# Nanobody edits against a putative quinol monooxygenase

The target is a putative quinol monooxygenase from an unclassified Bradyrhizobium.

Target sequence: MPEDLDPNYGDERMTTKRPLRRCAVIAVLMSINLMGIQKAVAAYQAPINDTGVRVVAVLKAKPGLEDDTKKALLSVAQESRQEDGCVRYEINQPADDPSVFVFYEVWRSRADLNAHFEKPYFKAVADRLGALLVQPADLKILEPVRP

Starting nanobody, numbered sequentially rather than by an antibody scheme: QVQLQESGGGLVMTGGSLRLSCAVSGRYSVFGDTAWFRQAPGKEREFVSGMSSIDGKTYSADSVKDRFTISRDKTKNTVYLQMNSLKPEDTAVYYCAAVRYPRGFFSPDPKDFDYWGQGTQVTVSS

Co-folded model of the target and the binder:
């Protein structure tokens, strides 16, 4: 396999936890109870997974095919959300344009995203969508904007 | 169905430049990786340069990496190969190829490409 595969593949598994950390009063008193409290606070913090593979796509249905497109896309979303590697799968629309569908997806890893692309249900909907959209969609991997 | 049509080939002098175009047409909703391959007489088809559909990263064979650049114009659905500093050993039929569906990694193996154009001849004269 080529060495120039996506260099971000391993990085998408990184955990970016920032647990609530310290109370000076707690540090003075008892370490066992303080660790239990900090673990509980960390468990309540379920941040958006910054190590996942983030994907966006914008699709525009042909005039008159908005409902057919919506039905096809909802069926893909239902199946996609059941995959073990799917962390988030959202389909949204601009408030003023029902012909446009915006996907935001988070996958656990690049390998899990690739497994998703190999699913028969994904390929079947992708083939059908060719007749429903005004132009091909582009799927893009997103990276967070860094300071 | 996806169709690929190459253009821009021809005769060019050693040291010259040429830009190949690959027009992508047909009925499709998403598009996979694209690449250029070439085949000289009596040789196997070999990878030249490619682009990942999902992150836009480009890949090139070592023999061309400093001279050839792949790019894409999404508004025209066209993939380009800019070839600079051409040499006689670049003489070949150049093919555009595409993968039907998105993939999570790029492969330069011609067996992994689903669609192929008819090819365009590039001849580099001394």
């Amino acid at each position: 396999m080529p060495e120039d595969l996506d260099p971000n593949y391993g990085d998408e598994r990184m955990t970016t936890k920032r647990p609530l950390r310290r109370c000076a009063v707690i540090a003075v008193l008892m370490s066992i109870n303080l660790m239990g409290i900090q673990k509980a606070v960390a468990a309540y913090q379920a941040p958006i997974n910054d190590t996942g593979v983030r994907v966006v796509a914008v699709l525009k249905a042909k005039p008159g095919l908005e409902d057919d497109t919506k039905k096809a896309l909802l069926s893909v979303a239902q199946e996609s959300r059941q995959e073990d590697g799917c962390v988030r799968y959202e389909i949204n629309q601009p408030a003023d344009d029902p012909s446009v569908f915006v996907f935001y997806e988070v996958w656990r890893s690049r390998a899990d995203l690739n497994a998703h692309f190999e699913k028969p249900y994904f390929k079947a909907v992708a083939d059908r969508l060719g007749a429903l959209l005004v132009q091909p969609a582009d799927l893009k991997i997103l990276e967070p904007v860094r300071p | 169905q996806v169709q690929l049509q190459e253009s821009g080939g021809g005769l060019v002098m050693t040291g010259g430049s040429l830009r190949l175009s690959c027009a992508v047409s047909g009925r499709y909703s998403v598009f996979g990786d694209t690449a250029w391959f070439r085949q000289a007489p009596g040789k196997e088809r070999e990878f030249v340069s490619g682009m990942s559909s999902i992150d836009g990263k480009t890949y090139s064979a070592d023999s061309v990496k400093d001279r050839f650049t792949i790019s894409r114009d999404k508004t025209k659905n066209t993939v380009y190969l800019q070839m600079n500093s051409l040499k006689p050993e670049d003489t070949a039929v150049y093919y555009c190829a595409a993968v039907r569906y998105p993939r999570g990694f790029f492969s330069p193996d011609p067996k992994d490409f689903d669609y192929w154009g008819q090819g365009t001849q590039v001849t580099v004269s001394s």

Every structure and binding outcome described here comes from computational prediction, not from measurement.

## F105Y

The starting design is the first template, meaning the best design so far, against which each mutant is compared. F105Y adds a hydroxyl to a CDR3 ring that rests against the target's helical N114.

The mutant ranks about level with the template, which stays as it is. Y105 still meets N114, while the binder's I54 loses touch with the target's R110. The hydroxyl finds no hydrogen-bond partner and seems to add little.

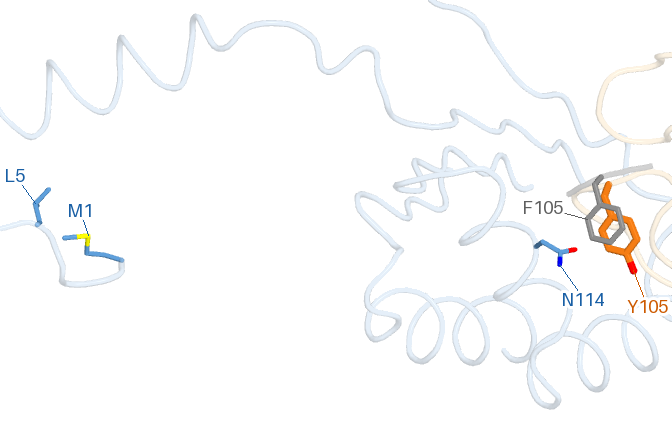
F105Y beside target M1, L5 and N114, with the old side chain in gray, the new one in orange and target residues in blue. These views use one predicted model apiece and draw its polar contacts as dashes; a bond that most other predictions lack is treated as absent in the text.

## Y28L

In CDR1, Y28 lies against P136 in a target loop. Y28L replaces its aromatic ring with a branched aliphatic side chain.

This mutant is predicted to bind far better and becomes the template. L28 keeps the P136 contact, and the binder's F31 now packs against target P136 and D138 and forms a backbone-to-backbone hydrogen bond with A137. The binder's I54 loses its contact with target R110. The gain plausibly comes from CDR1 settling more fully along the target loop, more than from the leucine's own contact.

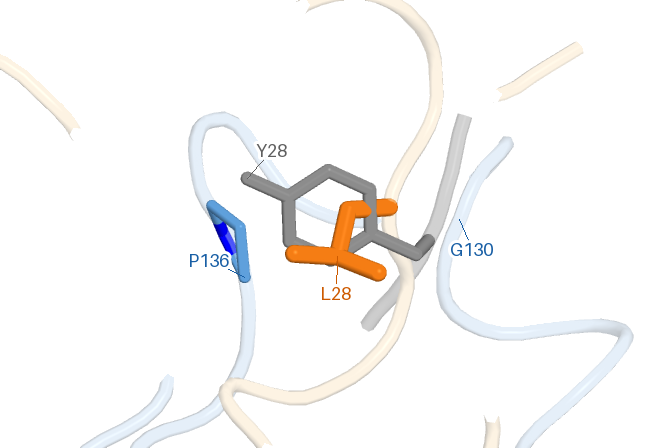
Y28L with target G130 and P136.

## P102V

P102 in CDR3 sits against the target's helical phenylalanines F117 and F122. P102V keeps a small hydrophobic side chain but removes the ring that restrains the backbone.

The mutant ranks far lower, and the template keeps its proline. The complex cannot be modelled reliably, so the new contacts are unknown. Proline may both fit the aromatic patch and hold CDR3 in the shape needed to reach it.

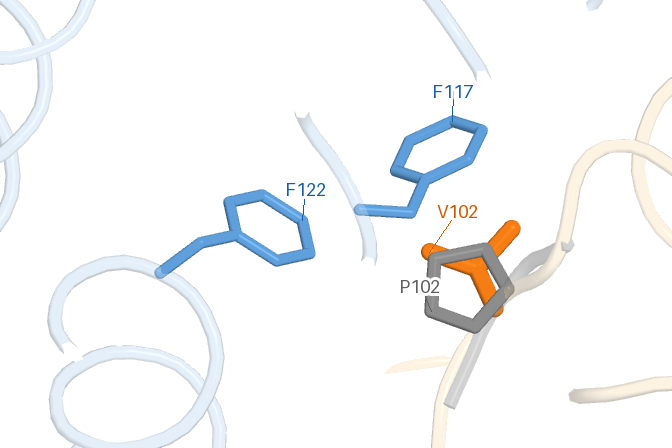
P102V with target F117 and F122.

## Y101F

Y101F removes the hydroxyl from a CDR3 tyrosine that lies along target K123, A126 and D127 and hydrogen-bonds to D127.

A far weaker binder is expected, and the edit is dropped. The prediction gives no trustworthy placement for the nanobody. Since only the hydroxyl is missing, its bond to D127 is probably an important anchor.

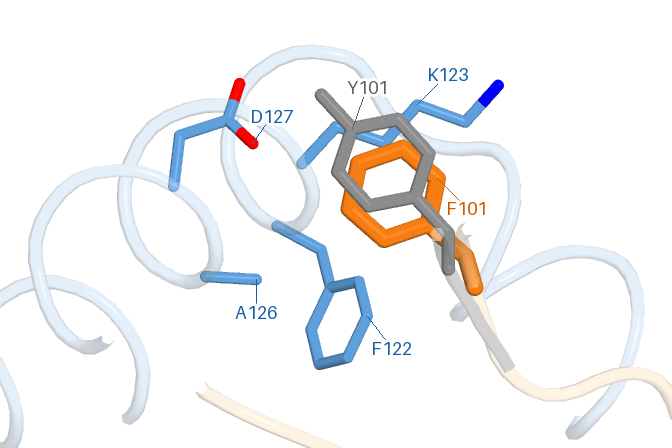
Y101F with target F122, K123, A126 and D127.

## Y101D

Y101D puts a short acidic side chain in place of the same tyrosine, which covers target K123 and A126 and bonds to D127.

This mutant also ranks far below the template, so Y101 stays. Its binding arrangement is uncertain. Aspartate lacks the ring's packing surface and would bring a negative charge near the target's D127, costs that the nearby K123 apparently cannot offset.

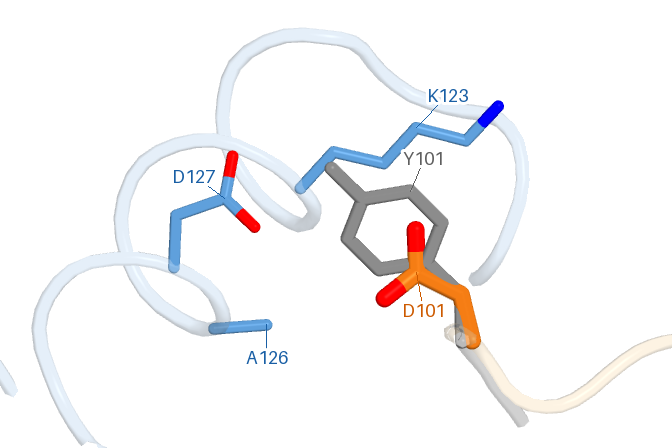
Y101D, laid onto the earlier design's pose, with target K123, A126 and D127.

## L28W

L28W places a large indole where the template's leucine meets target P136.

Predicted binding is essentially unchanged, and L28 is retained. W28 only grazes P136. Because so large a residue does about as well as leucine, bulk alone cannot explain the poorer showing of the original tyrosine. Position 28 may matter more through its influence on the rest of CDR1.

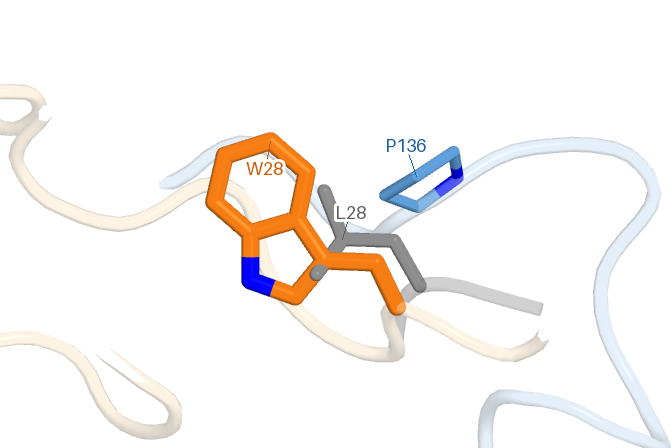
L28W with target P136.

## I54A

I54A shortens a CDR2 side chain that, in this template, packs against target F117, K140 and I141. The backbone of I54 also hydrogen-bonds to that of I141.

The mutant is predicted to bind far worse and is set aside. No dependable model of the complex emerges. Alanine could in principle make the same backbone bond, so the likely loss is the hydrophobic bulk bridging the target's helix and loop.

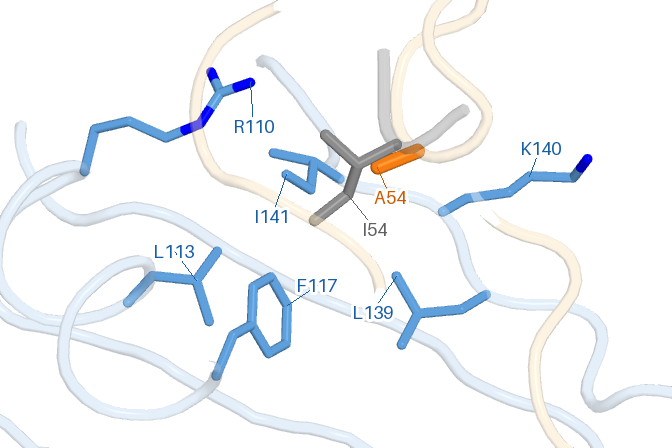
I54A with target R110, L113, F117, L139, K140 and I141.

## V30W

V30 in CDR1 touches the target's A137. V30W greatly enlarges this side chain.

The ranking hardly moves, and the template keeps valine. W30 reaches target F122, A126, L129 and L139 as well as A137, and the binder's I54 gains contact with L139. There is evidently room for a large ring, but the contacts do not explain why filling it brings no advantage.

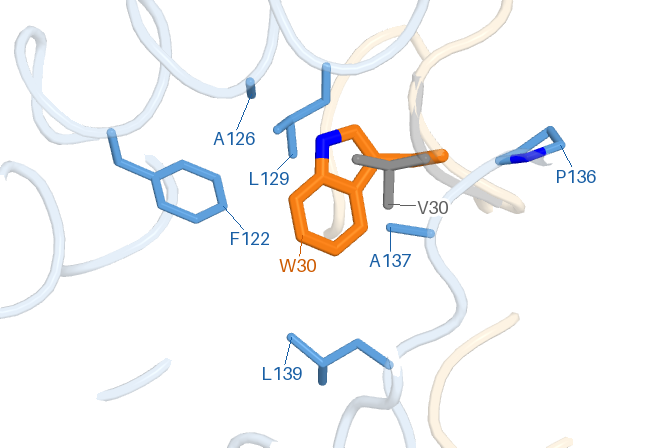
V30W with target F122, A126, L129, P136, A137 and L139.

## D55N

D55 in CDR2 forms a salt bridge with the target's R110. D55N keeps nearly the same shape and removes the charge.

The mutant is expected to be a far weaker binder, so aspartate remains. The model cannot position the nanobody with any certainty. With size almost unchanged, the lost attraction to R110 is the most likely cause.

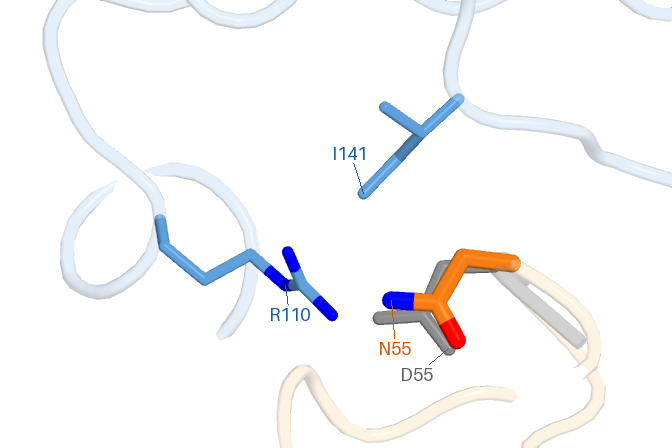
D55N, laid onto the earlier design's pose, with target R110 and I141.

## G104A

G104A adds a methyl group to a CDR3 glycine whose backbone hydrogen-bonds to target R110 and N114.

This mutant ranks higher and becomes the template, which now carries Y28L/G104A. A104 preserves the backbone bonds and packs against target L113, N114 and F117. The methyl appears to fill a small, largely hydrophobic space on the helix, and it may also stiffen the binder's loop.

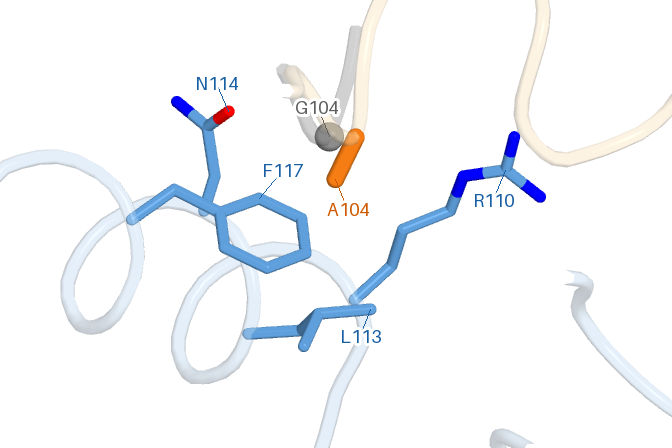
G104A with target R110, L113, N114 and F117.

## V30P

V30P introduces a backbone-restraining ring into CDR1, where valine contacts target A137.

Predicted binding is worse, and the edit is not kept. P30 touches target A137 and L139, and the binder's I54 also reaches L139. However, the binder's L28 leaves P136, and its S29 loses hydrogen bonds to the backbone of target A126 and G130. Since tryptophan is tolerated here, the problem is probably loop distortion rather than crowding.

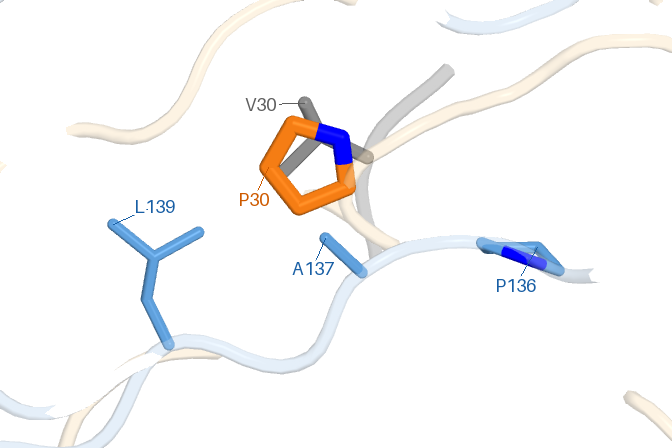
V30P with target P136, A137 and L139.

## D55N on the Y28L/G104A template

D55N is now made with A104 present, again neutralizing the aspartate that pairs with target R110.

It ranks far lower than the template, which retains D55. This time the contacts can be read, and N55 only brushes R110. CDR1 loosens too: S29 loses its bond to the backbone of target G130, and F31 no longer packs against target P136 and D138. The salt bridge may therefore help to seat the whole nanobody.

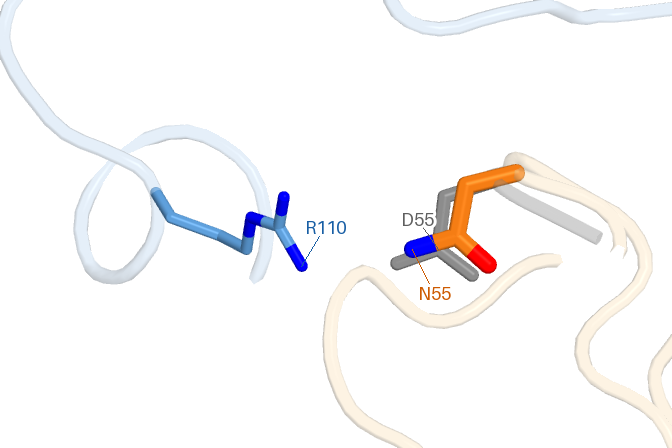
D55N with target R110.

## S29T

S29 in CDR1 hydrogen-bonds to the backbone of target A126 and G130, touches L129 and pairs its own backbone with that of A137. S29T adds a methyl beside its hydroxyl.

The mutant is predicted to bind about as well as the template, and serine stays. T29 keeps the A137 bond but trades the other interactions for packing against target A126 and D127. The exchange appears roughly even, suggesting that the serine's side-chain bonds are replaceable.

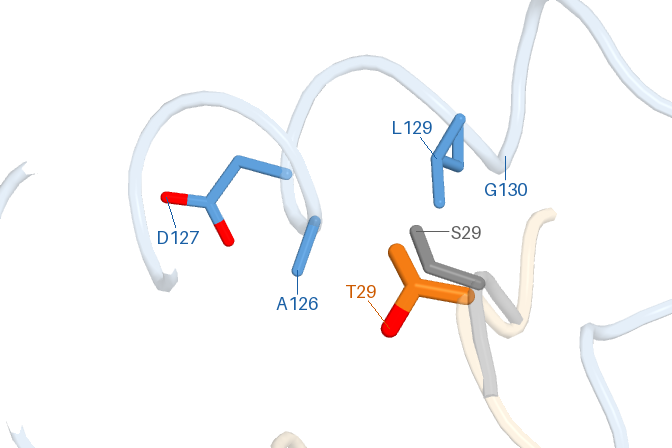
S29T with target A126, D127, L129 and G130.

## V30Y

V30Y puts a phenol ring in place of the CDR1 valine that rests on target A137.

The two designs rank about equally, leaving the template unchanged. Like tryptophan, Y30 spreads over target F122, A126, L129, A137 and L139. The binder's framework R72 gains a salt bridge with target D138, but its F31 loses packing with P136 and D138, and its K74 loses packing with D138. These changes may cancel out.

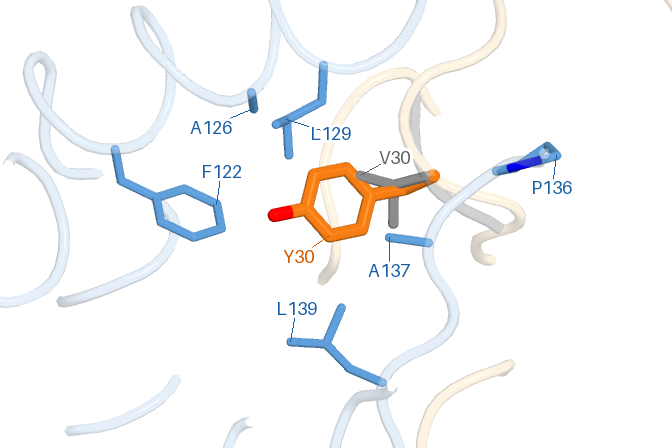
V30Y with target F122, A126, L129, P136, A137 and L139.

## F31Y

F31Y adds a hydroxyl to the CDR1 ring that lies against target P136 and D138, at a residue whose backbone bonds to A137.

The mutant is expected to be neither a stronger nor a weaker binder, and F31 is kept. Y31 makes the same contacts, although the binder's K74 no longer packs against target D138. The ring and backbone seem to do the work here.

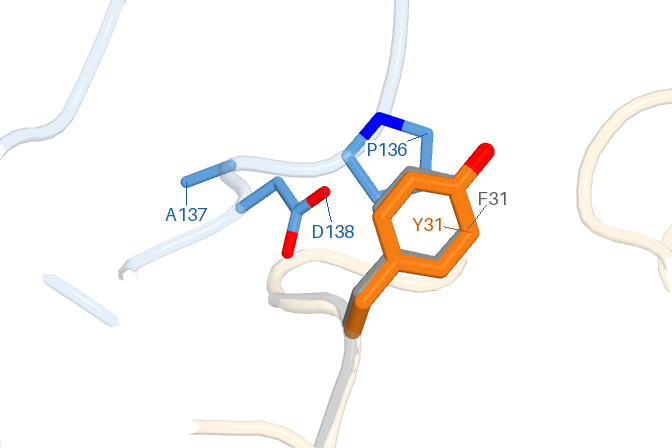
F31Y with target P136, A137 and D138.

## Y101W

Y101W substitutes an indole for the CDR3 tyrosine that packs along target K123, A126 and D127 and hydrogen-bonds to D127.

The mutant ranks lower and is not adopted. W101 preserves the packing but lacks the hydrogen bond. All the replacements tried here remove the hydroxyl and fare worse, which supports a role for that bond. Tryptophan's broader surface may explain why it loses less than phenylalanine or aspartate.

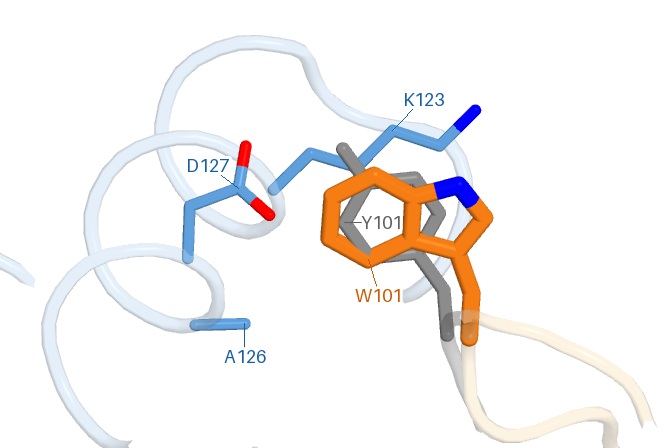
Y101W with target K123, A126 and D127.

## The Y28L/G104A design

The best design overall carries Y28L/G104A. It ranks far higher than the starting nanobody, and its interface is predicted with confidence.

Final sequence: QVQLQESGGGLVMTGGSLRLSCAVSGRLSVFGDTAWFRQAPGKEREFVSGMSSIDGKTYSADSVKDRFTISRDKTKNTVYLQMNSLKPEDTAVYYCAAVRYPRAFFSPDPKDFDYWGQGTQVTVSS

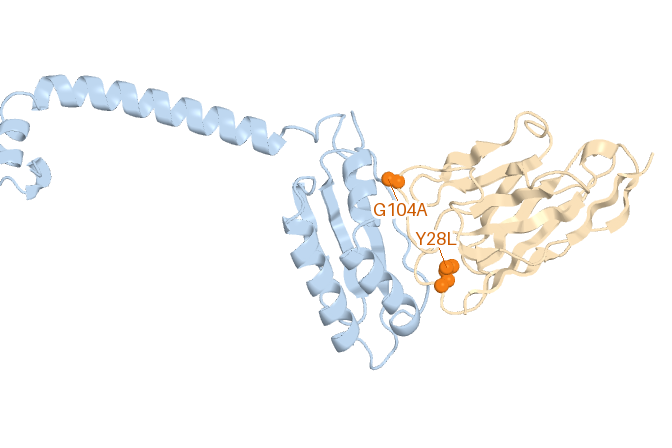
The whole final complex, with the target in pale blue, the binder in pale orange and the side chains that differ from the start as orange spheres.

## What this target wants from a binder

Along the target's helices, the predictions favor tyrosine at binder position 101 to bond with D127, proline at 102 against F117 and F122, and alanine at 104 against L113, N114 and F117. In CDR2, they favor a substantial hydrophobic side chain such as isoleucine at 54, between target F117 and I141, and a negative charge at 55 facing R110. The binder's R100 and K74 also form modelled salt bridges with target D127 and D138, respectively, though neither is tested by an edit.

Along the target loop from P136 to D138, the predictions favor leucine or tryptophan over tyrosine at binder position 28, with the backbones of 29 and 31 bonded to target A137. The binder tolerates serine or threonine at 29, valine or a large aromatic at 30, and phenylalanine or tyrosine at 31 and 105, so extra contacts alone do not ensure better predicted binding. The edits to avoid, according to the models, are those that remove the hydroxyl at 101, neutralize 55, shrink 54, exchange the proline at 102 for valine or introduce proline at 30.